User: An arginine stands out among the glycines and aromatic rings of this site on an acylphosphatase from Clostridiaceae bacterium.

The target: MVRDFFIIKGYVQGVGFRYFVSYTAKLYDLTGWIKNCDDGSVQMEAQGKKDSLEEFINKIKIGNGFCEIEDIFINEIKPVKNERNFKIIY

The starting nanobody: QVQLQESGGGLVQAGGSLRLSCAASGSVKDLIVAGWYRQAPGKQRELVAHSEKDGLTNYADSVKGRFTISRDNAKNTVYLQMNSLKPEDTAVYYCNAGILLRDDGFGAYWGQGTQVTVSS

Modelled complex:
Amino acid sequence: MVRDFFIIKGYVQGVGFRYFVSYTAKLYDLTGWIKNCDDGSVQMEAQGKKDSLEEFINKIKIGNGFCEIEDIFINEIKPVKNERNFKIIY
Amino acid sequence: QVQLQESGGGLVQAGGSLRLSCAASGSVKDLIVAGWYRQAPGKQRELVAHSEKDGLTNYADSVKGRFTISRDNAKNTVYLQMNSLKPEDTAVYYCNAGILLRDDGFGAYWGQGTQVTVSS
Repeated sequence: MVRDFFIIKGYVQGVGFRYFVSYTAKLYDLTGWIKNCDDGSVQMEAQGKKDSLEEFINKIKIGNGFCEIEDIFINEIKPVKNERNFKIIY
Repeated sequence: QVQLQESGGGLVQAGGSLRLSCAASGSVKDLIVAGWYRQAPGKQRELVAHSEKDGLTNYADSVKGRFTISRDNAKNTVYLQMNSLKPEDTAVYYCNAGILLRDDGFGAYWGQGTQVTVSS
């Protein structure tokens, strides 16, 4: 199990990005959370099998057809126990 | 699998109002994001407004305070209320929607466009 923290910058709020990420995370059996930040960025944590997380990242980079991603910053972090879902938080 | 039908365009005098509608039909489970773009002759297509499922909206600076995007999720329809119209608002307006399909796929769709002409 691998867990990553993401900061995603660009035109990424108000364009369905969090919903796209949430649906995609469920397809890859990932758990975690995603939120809009006051500075216009999106932050998230995603956890799962290493190969699933790599494919998820590739899918997210392609985008949903509405967002424009300028930068993605990714740092590996410590996995958590007993996380069962991927949630949009506020 | 999904069709977007735009309506409400036409000719209007400067200072007037129009209301555009865009209805999504077909394999629609959820209308995640919808919006309006416009393209004037000789210009690139530009964003007018987006509406996200949870109520977040974005507007181009040129239309803030004059245009209001809204949605009726029960009808899978997005609206653009355009007030205080100016000749520079003349363009073809395109509906654009990101849709969760009934088979849980995600798709992005465009309407065919509707002409808005604002005379001075």

How does the binder meet it?

Model: Binder E52 and D54 form salt bridges with that arginine, target R18. All structures and binding effects here are computed predictions, not measurements. Numbering runs sequentially along each chain. Swaps are in the binder, and each variant is compared with the parent sequence, the best design so far.

User: Evaluate E52D+G98D. In CDR2, E52 pairs with R18, lies against target G14, G16 and Y19, and hydrogen-bonds to the V15 and G16 backbone. G98, in CDR3, grazes target F66.

Model: It probably underperforms the parent sequence by far. No reliable pose emerges. Aspartate may be too short to reach both arginine and backbone, though G98D could also be responsible.

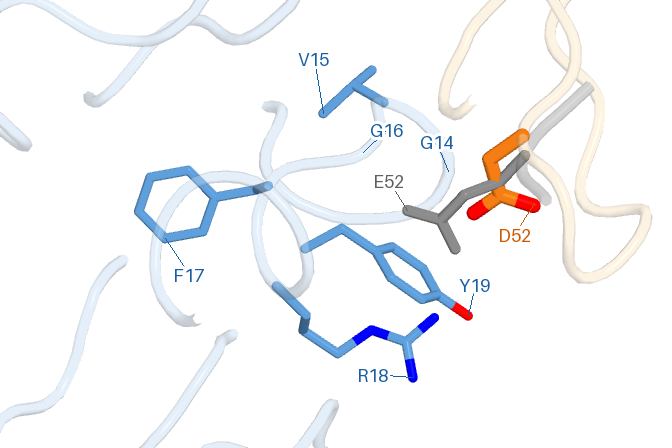
E52D by target G14 through Y19, with the old side chain gray, the new orange and the target blue. Throughout, dashed lines are the polar contacts of just the one model drawn; only those that persist from model to model count as bonds in the text.

User: Does A97Y make the binder stickier? This CDR3 alanine only brushes target F66.

Model: Yes, it is predicted to be stickier, and becomes the parent sequence. Tyrosine also just brushes F66, so the contacts leave the gain unexplained.

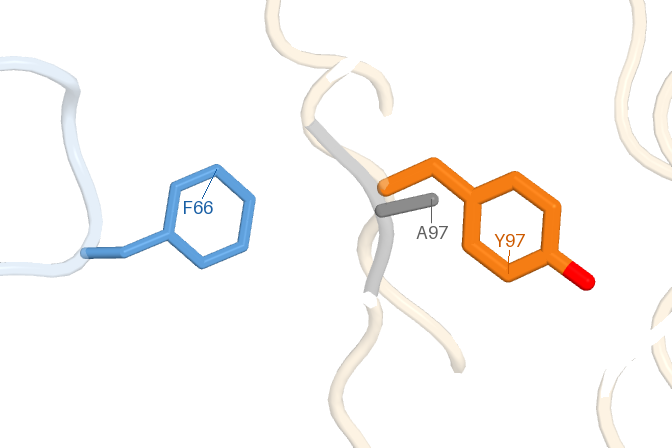
A97Y beside target F66.

User: Quick question: does D30H+I32L bind better? In CDR1, D30 skims target Y23, while I32 rests on G16, Y19 and Y23.

Model: No, predicted binding is worse. H30 still skims Y23, and L32 loses G16, although binder D54 gains packing and a hydrogen bond with Y19. Leucine's different branching may fit less well.

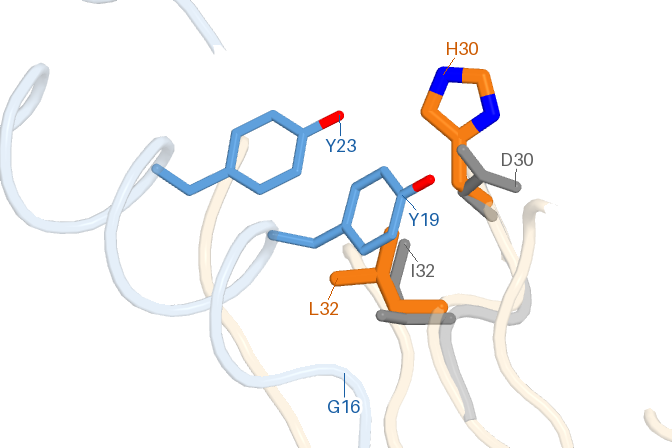
I32L and D30H near target G16, Y19 and Y23.

User: Does binding survive H50L+F106S? H50, in CDR2, hydrogen-bonds to target Y11 and packs against it and V15. F106, in CDR3, leans on target N64.

Model: No, it weakens sharply in the model, with no dependable pose. Leucine cannot make that hydrogen bond and serine offers little packing surface; either could matter.

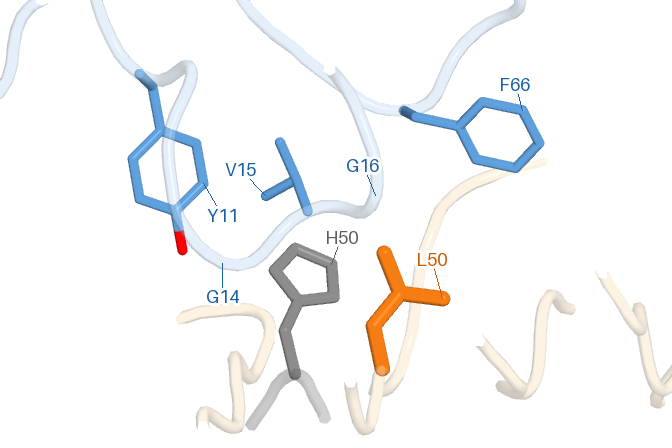
H50L near target Y11, V15 and F66.

User: Is it correct that L56D outperforms the parent sequence? L56, in CDR2, covers target G14.

Model: No, it is expected to underperform. D56 only grazes G14, R18 and N36. It apparently surrenders nonpolar packing without earning a salt bridge.

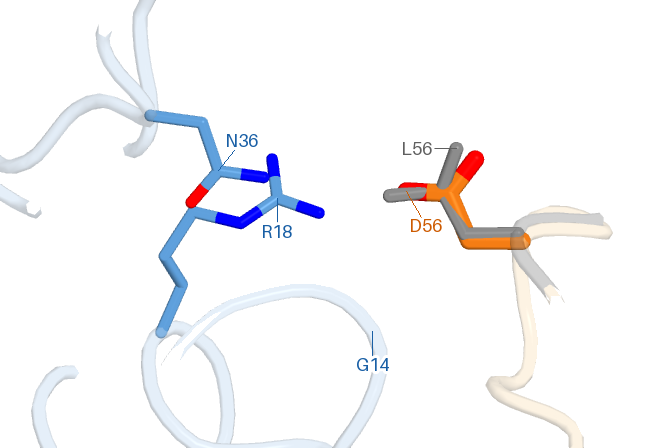
L56D near target G14, R18 and N36.

User: Evaluate I32L+L100M. I32 contacts target G16, Y19 and Y23, and L100, in CDR3, sits against Y23.

Model: It probably underperforms. M100 keeps Y23, but binder N58 loses a hydrogen bond to target Y11. L32 again loses G16 as D54 gains on Y19, which casts suspicion on I32L without isolating it.

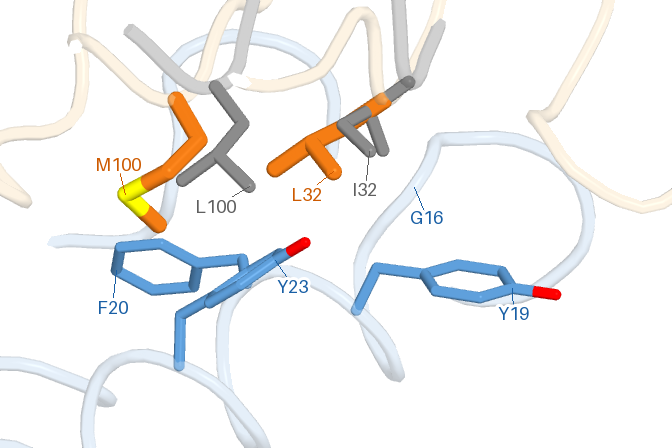
I32L and L100M by target G16, Y19, F20 and Y23.

User: Is V33I+N58L+L100M stickier? V33, in CDR1, touches target V15, G16 and F66. N58, in CDR2, packs against Y11 and hydrogen-bonds to it and the Q13 backbone. L100 meets Y23.

Model: No, it is modelled as far less sticky. M100 holds Y23 and binder F106 gains F66, but I33 loses G16 and L58 touches only G14. Binder L47 slips off Y11, and H50 loses V15 and its Y11 hydrogen bond. Disruption around Y11 plausibly outweighs the gain.

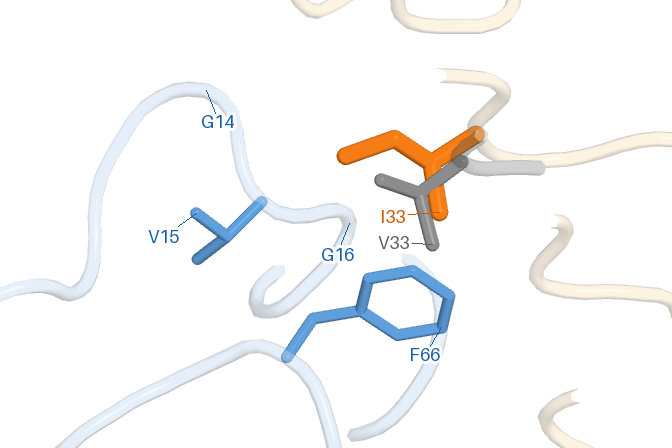
V33I near target V15, G16 and F66.

User: Does E52Y+K53E+L100F improve binding? E52 holds target R18 and the nearby backbone, its neighbor K53 lies along Y19, and L100 meets Y23.

Model: No, computed binding is much worse, and no convincing pose remains. Tyrosine is bulky and lacks glutamate's charge, though the other swaps may contribute.

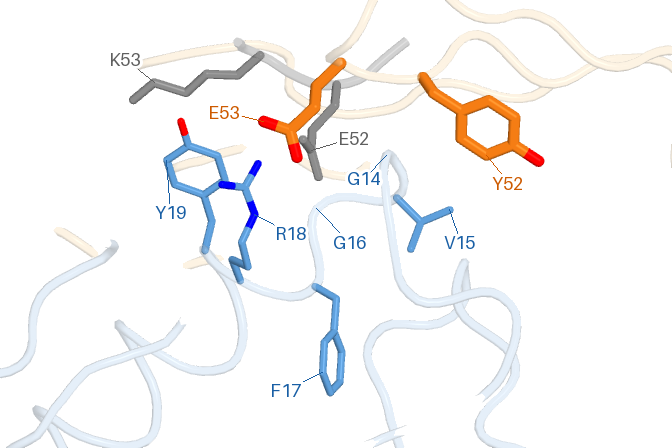
E52Y and K53E by target G14 through Y19.

User: Does binding stay intact with D30L+E52L? D30 has slight contact with target Y23, and E52 bridges R18 and the glycine loop.

Model: No, it is predicted to weaken greatly, leaving the pose uncertain. Leucine can make none of E52's polar bonds, making that swap the likelier cause.

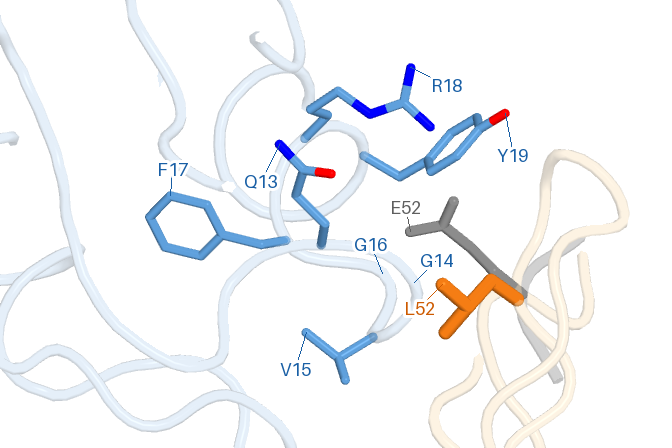
E52L by target Q13 through Y19, with the variant overlaid on the earlier design's pose.

User: Would it be fair to say L56I beats the parent sequence? L56 rests on target G14.

Model: No, predicted performance is on par, so the parent sequence stays. Isoleucine covers G14 too. Together with L56D, this suggests nonpolar character matters more here than branching.

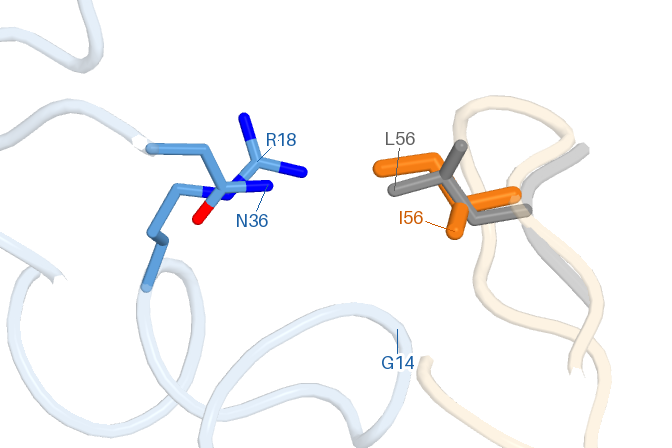
L56I near target G14, R18 and N36.

User: Assess E52T+N58L+L100I. E52 engages target R18 and the loop backbone, N58 bonds to Y11 and Q13, and L100 touches Y23.

Model: It probably falls far short. The model finds no trustworthy pose. Short, uncharged threonine and nonpolar leucine may dismantle both polar anchors together.

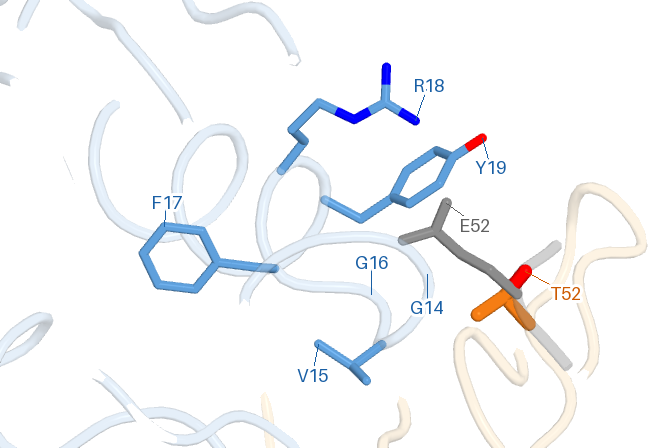
E52T by target G14 through Y19.

User: Does Y97R+L100Y add stickiness? Y97 grazes target F66, and L100 packs against Y23.

Model: No, it is expected to be less sticky. R97 still grazes F66, while Y100 keeps Y23 and hydrogen-bonds to the Y19 backbone. Binder D54 gains Y19 and F106 gains F66, but V33 loses G16. Undoing the earlier tyrosine gain may be the cost.

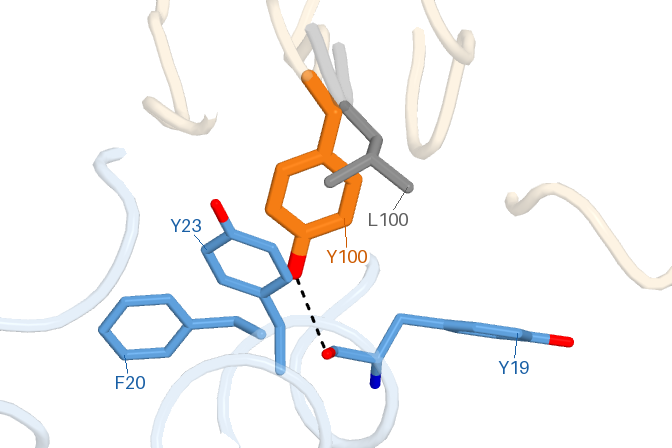
L100Y beside target Y19, F20 and Y23.

User: Does V33P+A108N bind better? V33 nestles against target V15, G16 and F66, and A108, in CDR3, also meets F66.

Model: No, predicted binding drops steeply, without a credible pose. Proline may distort the binder's backbone, and polar asparagine may suit the phenyl ring poorly.

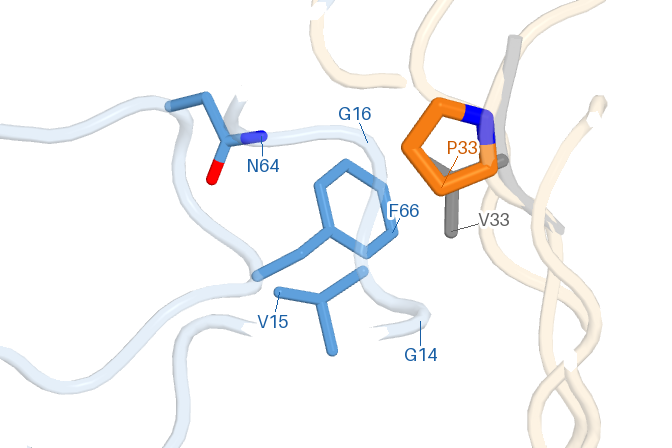
V33P near target V15, G16 and F66, with the variant overlaid on the earlier design's pose.

User: Does binding survive G105L+A108V? G105, in CDR3, has no consistent target contact, and A108 touches F66.

Model: Yes, and it improves in the model, making this the parent sequence. V108 stays on F66 and L105 finds no lasting partner, while binder H50 gains F66 and D54 gains Y19. Valine may fill the space by the ring better, or leucine may shape the loop.

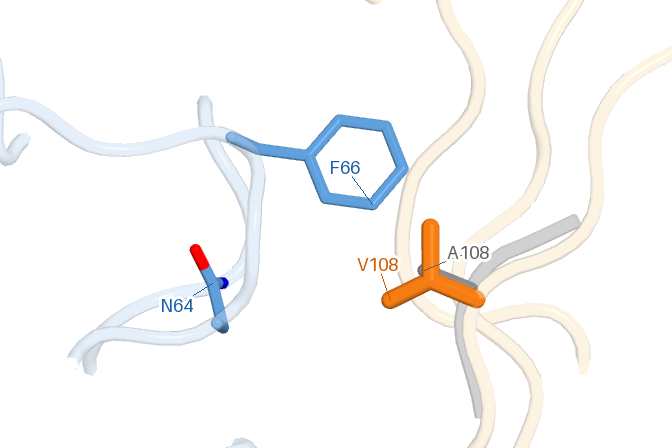
A108V beside target N64 and F66.

User: Is it true that G35L+D54I+N58I outperforms the parent sequence? G35, in CDR1, skims target F66. D54 pairs with R18 and touches Y19, and N58 bonds to Y11 and Q13.

Model: No, it is predicted to underperform badly, with no settled pose. The isoleucines cannot supply the salt bridge or hydrogen bonds, and L35 may crowd the interface.

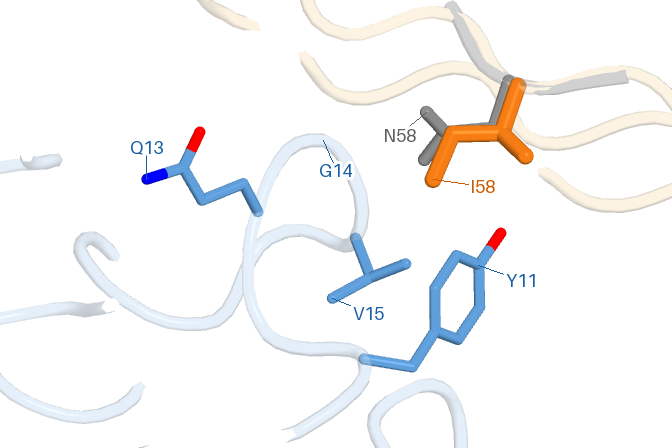
N58I near target Y11 and Q13, with the variant overlaid on the earlier design's pose.

User: Evaluate N96W+G98V. In CDR3, N96 packs against target F66, and G98 brushes it.

Model: It probably does far worse. Both new side chains pack against F66, but binder I32 loses G16, V33 loses F66 and H50 loses V15. The added bulk seems to pry the surfaces apart.

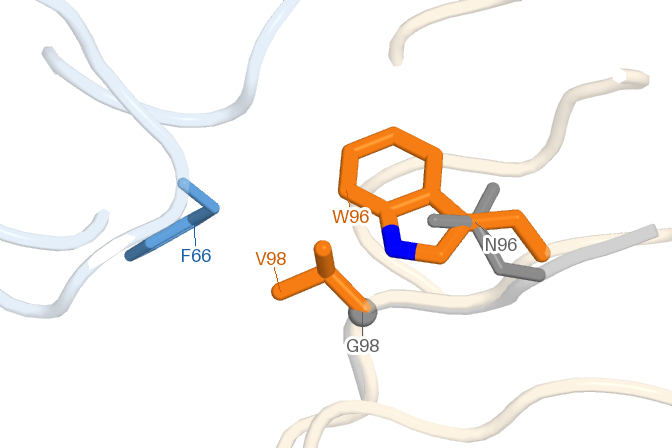
N96W and G98V at target F66, with the old binder overlaid on the new pose.

User: Is L56I+R102E+D104G stickier? L56 covers target G14. In CDR3, R102 has no regular partner, and D104 grazes target L27.

Model: Yes, it is modelled as stickier and is carried forward. I56 keeps G14, E102 remains unpaired, G104 grazes Y23 and L27, and binder D54 loses Y19. L56I alone makes little difference, which points toward the CDR3 swaps, but the contacts offer no explanation.

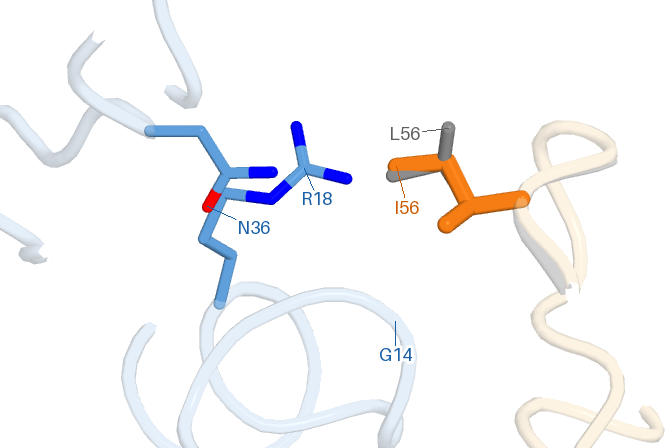
L56I near target G14, R18 and N36.

User: Which design comes out best, and what does this target want?

Model: That last variant, which carries L56I+A97Y+R102E+D104G+G105L+A108V, has a confidently modelled interface and far better predicted binding than the start.

Its sequence: QVQLQESGGGLVQAGGSLRLSCAASGSVKDLIVAGWYRQAPGKQRELVAHSEKDGITNYADSVKGRFTISRDNAKNTVYLQMNSLKPEDTAVYYCNYGILLEDGLFGVYWGQGTQVTVSS

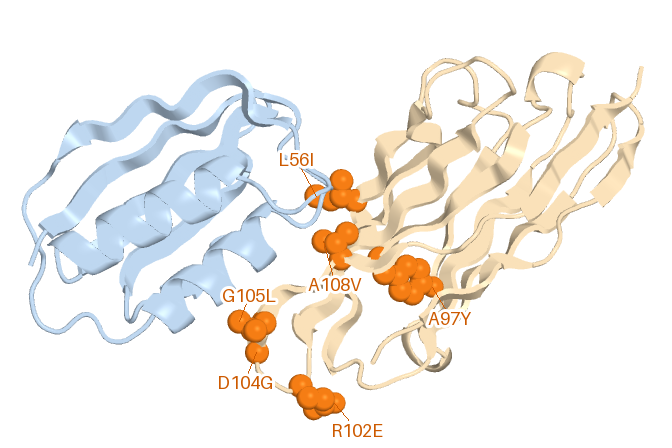
The final complex, target pale blue and binder pale orange, with side chains that differ from the start as orange spheres.

The predictions favor a polar center: binder E52 reaching target R18 and the V15 and G16 backbone, with D54 also pairing with R18. Beside it, H50 and N58 supply hydrogen bonds to target Y11. Every variant replacing these residues fares far worse, though always with other swaps present.

Around that center, they favor close packing: binder I32 and V33 over target G16, leucine or isoleucine at 56 over G14, L100 on Y23, F106 on F20 and N64, and modestly sized N96 and V108 against F66. Tyrosine at 97 is favored for unclear reasons. They disfavor aspartate at 56 and, less certainly, leucine at 32, proline at 33 and added bulk at 96 and 98 together.